The target is a DUF3509 domain-containing protein from Halopseudomonas: MIRLTAVSQQLLAHQLKSPGSFLTVLQRHTGERIRALLTTERQGDRISLTLRAHGTVNSTSLPAKQAETTLKRRAQRWIEDCANGRLECAA

The starting antibody Fv, with its heavy chain (HC) and light chain (LC) each numbered sequentially: VH: QVQLVQSGAEVKKPGSSVKVSCKASGGSFNLYAVSWVRQAPGQGLEYLGEVINQTGETNYNKKFKGRVTITADKSTSTAYMELSSLRSEDTAVYYCARDKVTRYSVDFSFVYWGQGTMVTVSS VL: DVVMTQSPLSLPVTLGQPASISCRSSQSLLKSYGGTELNWFQQRPGQSPRRLIYKVSNRDSGVPDRFSGSGSGTDFTLKISRVEAEDVGVYYCMQDQHSPETFGQGTKLEIK

The predicted pose of the binder on its target:
């Protein structure tokens, strides 16, 4: 299972409030690290997310009007779904 | 144009420390990582570690754990590598290298290299 | 650590002839996310390393098409279809998939 590192989880909250591109680090349970680029952009009532890693690109869009903790949790879930090859990543 | 300019050559005694700088120009310093690689005279390349410039997060080769510290200064667009408790076998050219990362393109594998910094450790 | 083993370590070649360099990893570089991070670098005499090939077979911008990479799993190859004088130097494979990143020992290419 691949999960965001604790540092990248903290950065995600900032990035959802301040659109931009940030290096995002994921980690396998074995401790091996995986680098990706997360790009966020505010588009009206929605926030678009694009995750780029190792020649793959995935995108999604989330409603901007949500509690901050809910938005972060949904974004984190989506990122981890993409890294783990789950169907919920595909849009 | 992307440039990585490293600090000048250093001669050090065993047991001391060295700090090498790597000043980056051209582009968005916060978007990429700076890696450090060394090459002993007549030898191959050896990875030391990296820093993610935006966060200061590091990843070190365990061979150098406890002796290497890699940092980034966002205000000056400069990365640093400090190696402590120097030994004669630490004599090498030290290179910084960085990713090629843009808003729409990601390439994490040592795309741009500095000119190298010779560090000589001798009595 | 993943050990990268190159063969040969010394490669004298006649101008215009092909050259081939083998690289083997001690662990598989097959990956479920993002592909295989196996790269090739050239270091000309007195210069910093330069990346030639990334992710097994992708040439960097400005790298001549006489350079090609191939392989999967544990076995990888760099080929030069026709060696030119400017190709003199040391070639390294490197894996950036498992921490720590590791390089092969290098292959010194020389013109006979």
């Amino acid at each position: 299972m691949i999960r965001l590192t604790a540092v990248s989880q903290q950065l995600l909250a900032h990035q959802l409030k301040s659109p931009g591109s940030f290096l995002t680090v994921l980690q396998r349970h074995t401790g091996e690290r995986i680098r990706a680029l997360l790009t966020t952009e505010r588009q009206g009532d929605r926030i678009s997310l694009t995750l780029r890693a190792h020649g793959t690109v995935n995108s999604t869009s989330l409603p901007a009007k949500q509690a901050e903790t809910t938005l972060k949790r949904r974004a984190q879930r989506w990122i981890e779904d993409c890294a783990n090859g789950r169907l919920e990543c595909a849009a | 144009q992307v440039q990585l300019v490293q600090s000048g050559a250093e001669v050090k005694k065993p047991g001391s420390s060295v700090k090498v700088s790597c000043k980056a120009s051209g582009g968005s310093f916060n978007l990429y990582a700076v890696s450090w690689v060394r090459q002993a005279p007549g030898q191959g390349l050896e990875y030391l570690g990296e820093v993610i410039n935006q966060t200061g997060e590091t990843n070190y080769n365990k061979k150098f754990k406890g002796r290497v510290t890699i940092t980034a200064d966002k205000s000056t667009s400069t990365a640093y590598m400090e190696l402590s408790s120097l030994r004669s076998e630490d004599t090498a050219v030290y290179y910084c290298a960085r990713d090629k990362v843009t808003r729409y393109s990601v390439d994490f594998s040592f795309v741009y290299w500095g000119q190298g910094t010779m560090v000589t450790v001798s009595s | 650590d993943v050990v990268m083993t190159q063969s040969p370590l010394s490669l004298p070649v006649t101008l215009g002839q092909p050259a081939s360099i083998s690289c083997r990893s001690s662990q598989s570089l097959l990956k479920s996310y993002g592909g295989t991070e196996l790269n090739w670098f050239q270091q000309r005499p007195g210069q910093s390393p330069r990346r030639l090939i990334y992710k097994v077979s992708n040439r960097d911008s400005g790298v001549p098409d006489r350079f090609s990479g191939s392989g999967s799993g544990t076995d990888f190859t760099l080929k030069i279809s026709r060696v030119e004088a400017e190709d003199v130097g040391v070639y390294y494979c490197m894996q950036d998939q498992h921490s720590p990143e590791t390089f092969g020992q290098g292959t010194k290419l020389e013109i006979k």

All structures and binding outcomes here come from prediction, and none has been measured.

## Step 1: HC 99, LC 31 and 32

What happens with HC D to S at position 99, LC K to M at position 31 and LC S to W at position 32?

Predicted affinity is far lower than for the starting design, and no reliable pose emerges. Serine cannot keep the salt bridge from HC D99 to target R35. That is a plausible cause, since the original LC residues make little contact, though their replacements may also hurt.

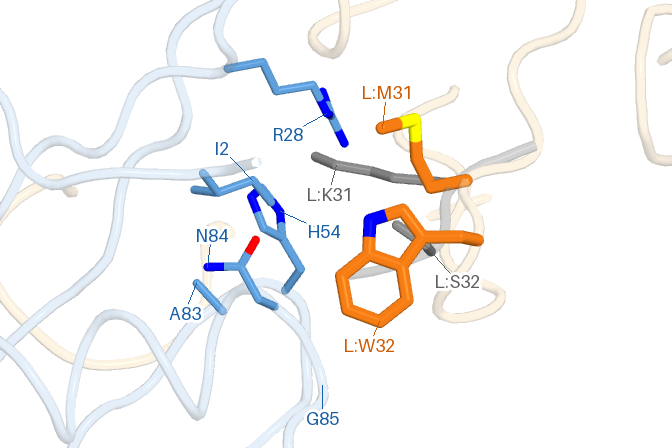
LC S to W at position 32 and K to M at position 31, overlaid on the earlier pose near target R28 and N84, with old side chains gray, new ones orange and target residues blue. Here and below, any dashes link polar atoms that lie close in one sampled model; the text goes by what most predictions agree on, which may be fewer bonds.

## Step 2: HC 32, 103 and 108

How does the HC take Y to F at position 32, R to Y at position 103 and F to I at position 108?

The predicted effect is strongly negative, leaving the binding mode uncertain. HC Y32 and R103 only graze the target, whereas HC F108 in CDR-H3 lies against target L23, R35 and A36. Isoleucine may be unable to cover the same surface as the flat ring.

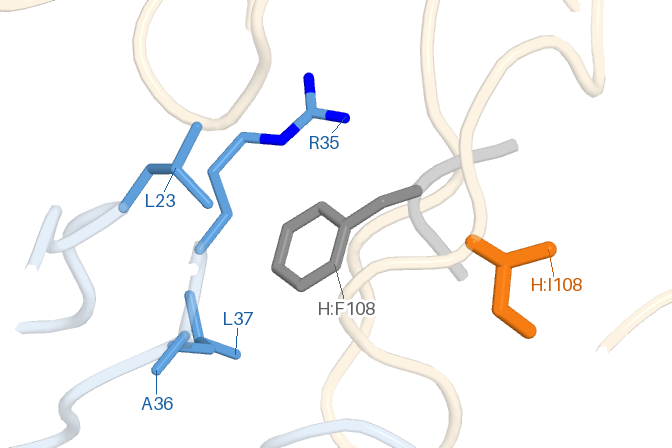
HC F to I at position 108, with target L23, R35 and A36.

## Step 3: HC 104 and 108, LC 34

What about HC Y to M at position 104, HC F to R at position 108 and LC G to E at position 34?

These swaps are predicted to destabilize the complex severely. There is no dependable pose to inspect, but arginine at HC 108 would bring a positive charge beside target R35, where repulsion is plausible.

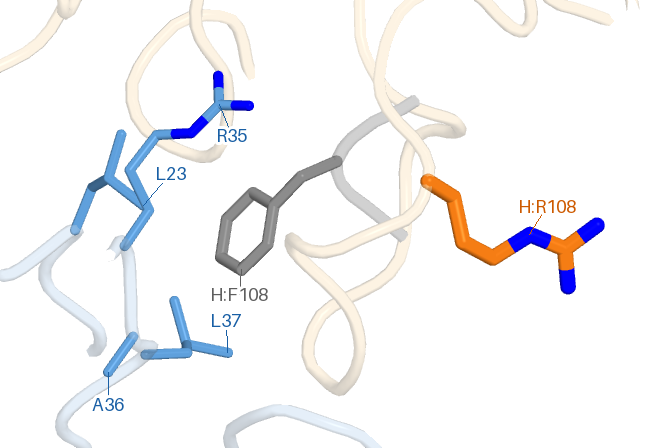
HC F to R at position 108, with target L23, R35 and A36.

## Step 4: LC 33

What does LC Y to E at position 33 do alone?

Predicted affinity is much higher, and this variant becomes the current lead. The CDR-L1 tyrosine rests on target I34, A53, C82 and A83, while glutamate merely brushes target T56, so local contacts do not explain the gain. It may arise elsewhere: although some contacts disappear, HC A33 now meets target R35, and HC T58 and N59 hydrogen-bond to target R33.

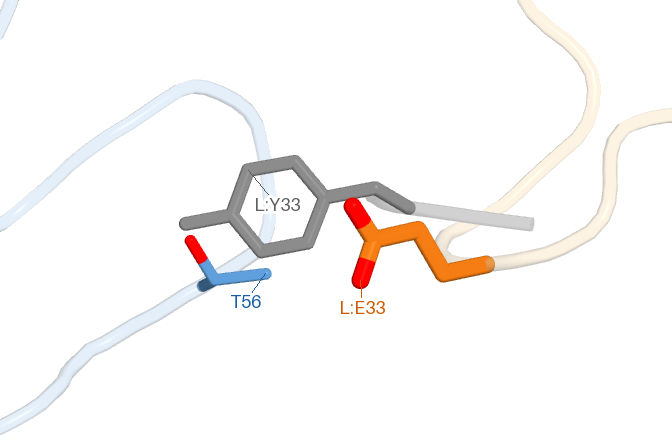
LC Y to E at position 33 near target T56, with the earlier binder overlaid on the variant's pose.

## Step 5: HC 54 and 108

How do HC Q to Y at position 54 and HC F to T at position 108 fare?

Against the current lead, the predicted effect is heavily negative, with no trustworthy pose. HC Q54 in CDR-H2 hydrogen-bonds to the backbone of target L23, and HC F108 spans target L23, R35, A36, A53 and H54. Tyrosine may misplace that bond, and threonine is probably too small to replace the ring.

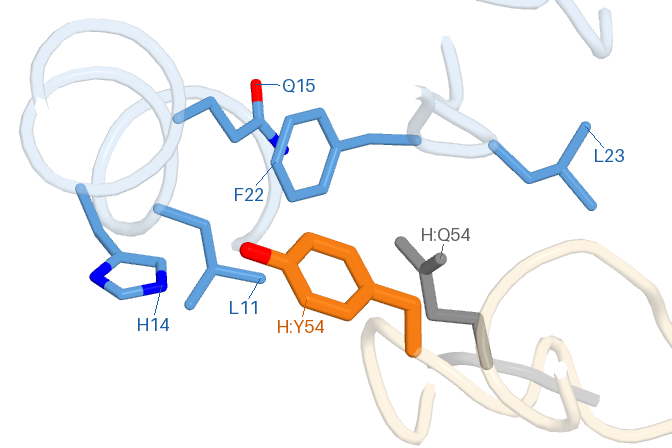
HC Q to Y at position 54, with target L11, F22 and L23.

## Step 6: HC 31 and 33

What follows from HC L to I at position 31 and HC A to I at position 33, both in CDR-H1?

The pair is predicted to stabilize the complex and is carried forward. HC I31 settles against target S21 and L23, which leucine only skims, and HC I33 keeps the contact with target R35. The pose shifts, adding a salt bridge from HC E50 to target R33 and a hydrogen bond from HC Q54 to the target S21 backbone, while HC I52 and T55 lose some packing. The isoleucines may fit these strands more snugly, but neither earns the credit alone.

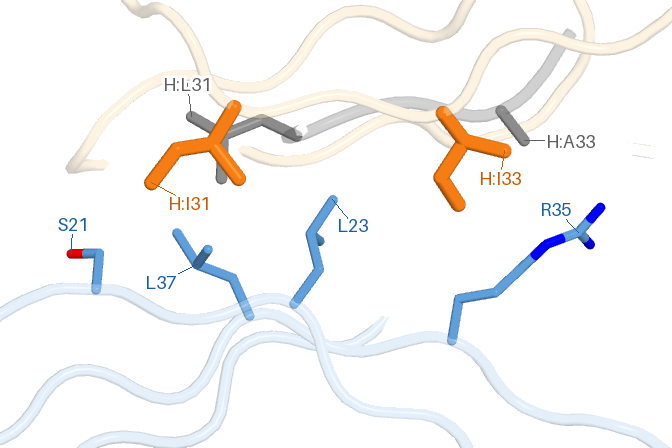
HC L to I at position 31 and A to I at position 33, with target S21, L23 and R35.

## Step 7: HC 33 and 104

What if HC I to A at position 33 accompanies HC Y to E at position 104?

Predicted affinity is far lower, and the binder cannot be placed reliably. Alanine offers less surface to target R35, while HC Y104 bonds to target R52 through its backbone, which glutamate could also do. Suspicion therefore leans toward the alanine.

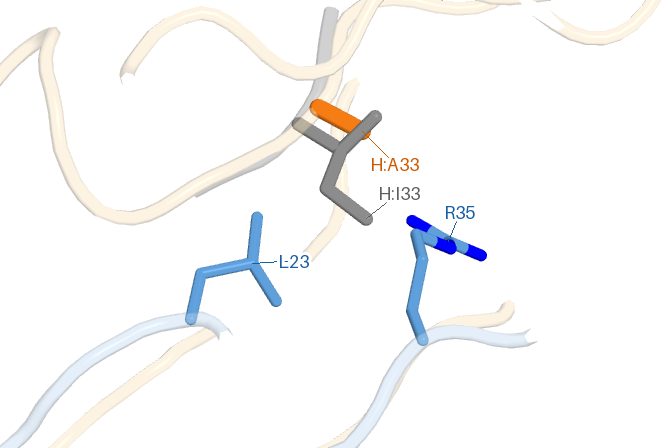
HC I to A at position 33, with target L23 and R35.

## Step 8: HC 102 and 107, LC 101

What comes of HC T to L at position 102, HC D to R at position 107 and LC E to K at position 101?

Together they are predicted to destabilize the complex greatly, and no clear pose results. In the current lead, HC D107 hydrogen-bonds to target H54, and LC E101 forms salt bridges with target R33 and R35. Reversing both charges probably sets the binder against this basic surface.

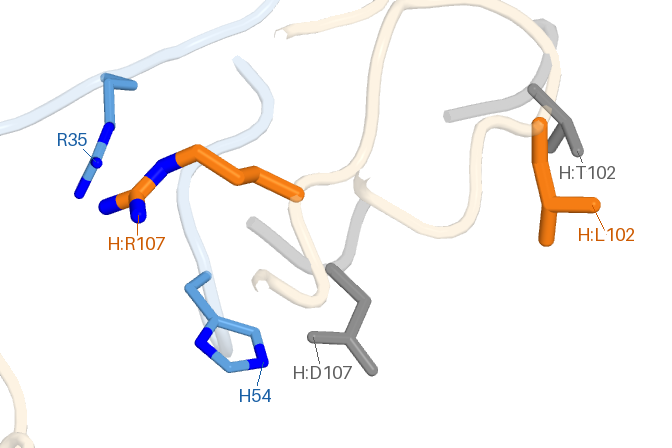
HC D to R at position 107 and T to L at position 102, overlaid on the earlier pose with target R35 and H54.

## Step 9: HC 57 and 108

Where do HC E to L at position 57 and HC F to T at position 108 leave the design?

Its predicted affinity is much lower. Leucine still touches target V7 but gives up the glutamate's hydrogen bonds to target T5 and S8. Threonine holds none of the ring's contacts, and CDR-H3 also loses contacts with target L37 and R52. Either swap could be costly.

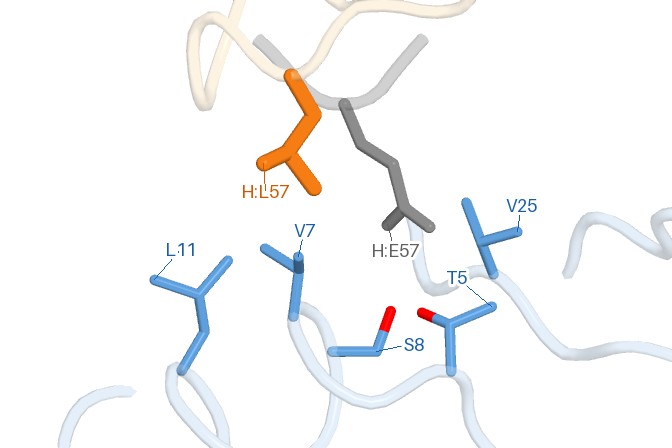
HC E to L at position 57, with target T5, V7, S8 and V25.

## Step 10: HC 54, LC 96

How about HC Q to M at position 54 with LC D to Y at position 96?

The predicted effect is negative. Methionine lacks the amide that bonds to the backbone of target S21 and L23, and it finds no lasting contact. LC Y96 gains a backbone hydrogen bond to target R35 but removes a negative charge near that arginine, so both swaps may contribute.

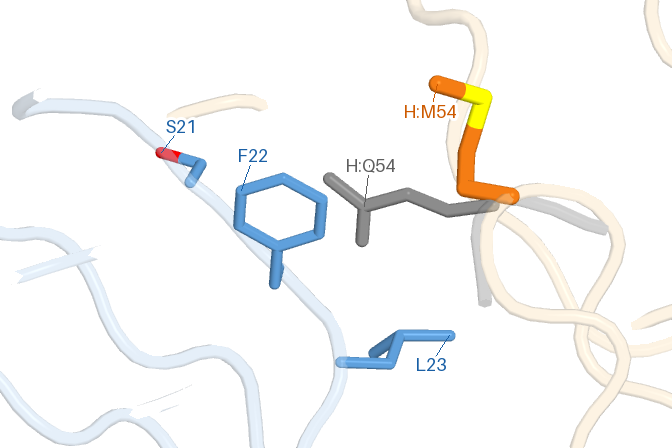
HC Q to M at position 54, with target S21, F22 and L23.

## Step 11: LC 31

What does LC K to R at position 31 bring?

Predicted affinity is about the same, so the swap is not kept. Lysine hardly reaches target E32, whereas arginine forms a salt bridge with it and hydrogen-bonds to the target R33 backbone. The bond from HC D107 to target H54 disappears, perhaps offsetting the gain.

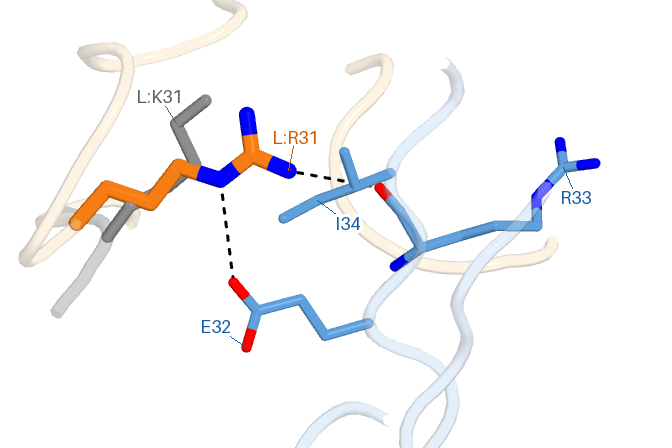
LC K to R at position 31, with target E32, R33 and I34.

## Step 12: HC 104

What happens with HC Y to E at position 104 by itself?

The predicted effect is neutral, and the current lead stands. Both residues bond to target R52 through their backbone, so the side chain seems to matter little. This points to alanine at HC 33, alone or in combination, as the problem in step 7.

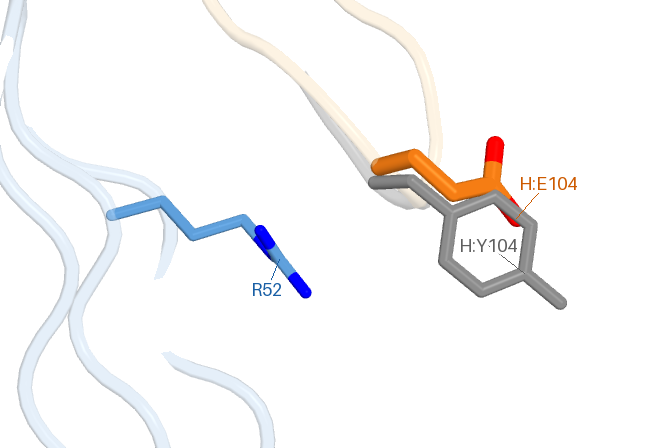
HC Y to E at position 104, with target R52.

## Step 13: HC 104, LC 33 and 101

How do HC Y to S at position 104, LC E to Y at position 33 and LC E to D at position 101 fare?

The predicted effect is positive, and all three enter the current lead. LC E33 sits near the like charge of target E32; tyrosine removes that pairing, nestles against target I34, L51, A53, T56, C82 and A83, and hydrogen-bonds to target N58. HC S104 keeps the backbone bond to target R52, while LC D101 bridges to target R35 but no longer R33. The tyrosine is a plausible contributor, but it is not isolated here, and step 4 suggests its value depends on the surrounding design.

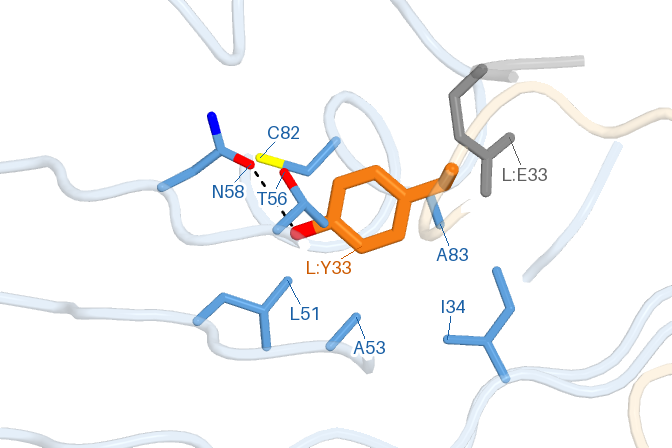
LC E to Y at position 33 among target I34, A53, N58 and C82, with the earlier binder overlaid on the variant's pose.

## Step 14: HC 50 and 52, LC 98

What results from HC E to A at position 50, HC I to F at position 52 and LC H to S at position 98?

This set is predicted to destabilize the complex sharply. Alanine forfeits the salt bridges to target R33 and R35, and serine loosens the contact with target E32. Phenylalanine reaches target V25 as well as L23, but HC E57 loses its hold on target V25 and S8. The missing salt bridges are a likely part of the cost.

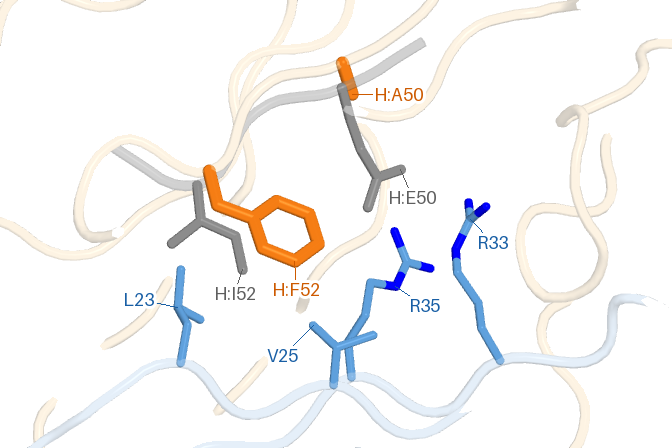
HC I to F at position 52 and E to A at position 50, with target L23, V25, R33 and R35.

## Step 15: HC 105 and 108

What do HC S to I at position 105 and HC F to L at position 108 do?

They leave predicted affinity far lower. HC 105 stays at the fringe of target R52. Leucine retains target R35 but lets go of L23 and A36, and hydrogen bonds from HC D107 and LC K55 to target H54 vanish. Hydrophobicity alone seems insufficient at HC 108.

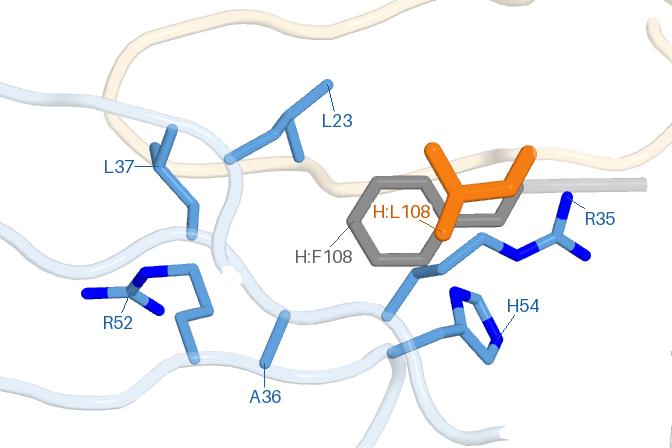
HC F to L at position 108, with target L23, R35, A36 and H54.

## Step 16: HC 55, LC 31

What if HC T to S at position 55 joins LC K to R at position 31?

Predicted affinity is essentially unchanged, and neither swap is kept. Serine preserves the contact with target L11. Arginine again engages target E32 and the R33 backbone, but LC Y33 loses target L51 and N58, which may cancel the benefit.

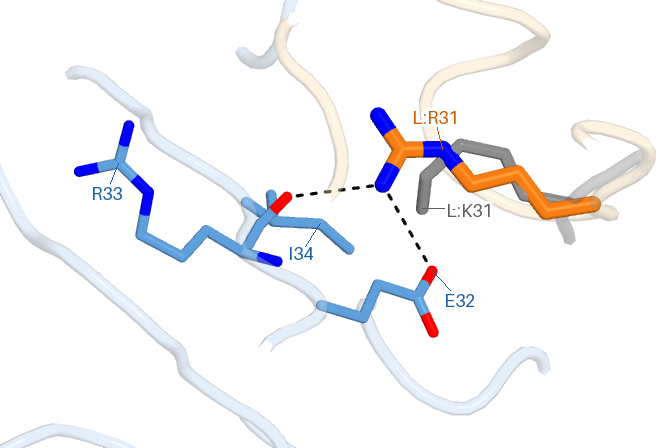
LC K to R at position 31, beside target E32, R33 and I34.

## Step 17: HC 106, LC 33 and 98

How does the design respond to HC V to T at position 106, LC Y to N at position 33 and LC H to Y at position 98?

Predicted affinity is lower. Asparagine leaves the largely nonpolar patch around target I34 and A53, which may explain the decline. However, HC T106 also trades target L37 and A53 for G55 and a backbone bond with H54, and LC Y98 adds contact with target G31, so the cause cannot be singled out.

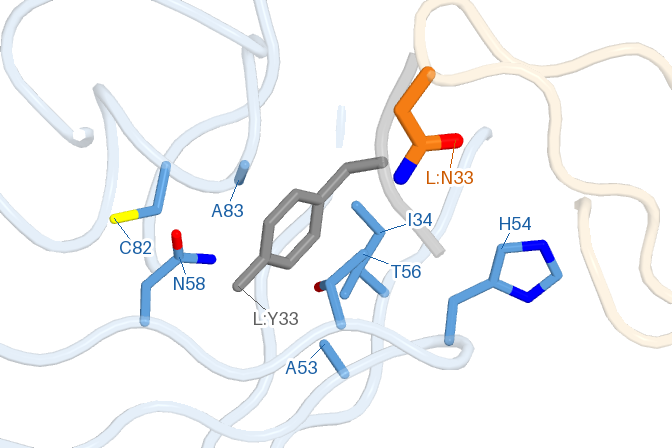
LC Y to N at position 33, with target I34, A53, H54 and T56.

## What does this target want from a binder?

The best design overall comes from step 13: VH: QVQLVQSGAEVKKPGSSVKVSCKASGGSFNIYIVSWVRQAPGQGLEYLGEVINQTGETNYNKKFKGRVTITADKSTSTAYMELSSLRSEDTAVYYCARDKVTRSSVDFSFVYWGQGTMVTVSS VL: DVVMTQSPLSLPVTLGQPASISCRSSQSLLKSYGGTELNWFQQRPGQSPRRLIYKVSNRDSGVPDRFSGSGSGTDFTLKISRVEAEDVGVYYCMQDQHSPDTFGQGTKLEIK

Its predicted affinity is far higher than that of the start, from which it differs by HC I31, I33 and S104 and LC D101.

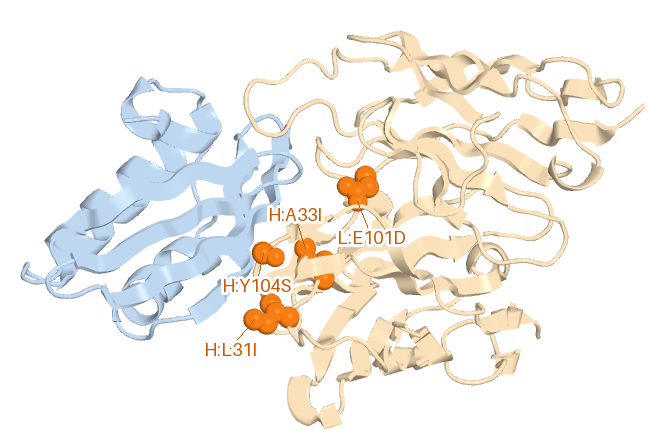
The final complex, with the target pale blue, the binder pale orange and side chains that differ from the start as orange spheres.

The predictions favor acidic side chains facing the target's arginines: HC E50 for R33 and R35, and LC D101 for R35. Around them they favor nonpolar packing, with isoleucines at HC 31 and 33 against target S21, L23 and R35, and phenylalanine at HC 108 over target L23, R35 and A36. Every variant replacing that ring has much lower predicted affinity, although each carries other swaps too.

They also favor hydrogen-bonding side chains at HC Q54 for the target S21 and L23 backbone, HC E57 for target T5 and S8, and HC D107 for target H54. LC Y33 suits the patch around target I34 and A53 in the final design, though glutamate is preferred in the starting one. HC 104 works through its backbone and tolerates different side chains, and arginine at LC 31 adds contacts without predicted gain.

Judging from combined swaps, the predictions argue against removing or reversing the acidic charges near target R33 and R35, giving up the ring at HC 108, shrinking HC I33 once HC I31 is present, or making HC 54 or 57 nonpolar.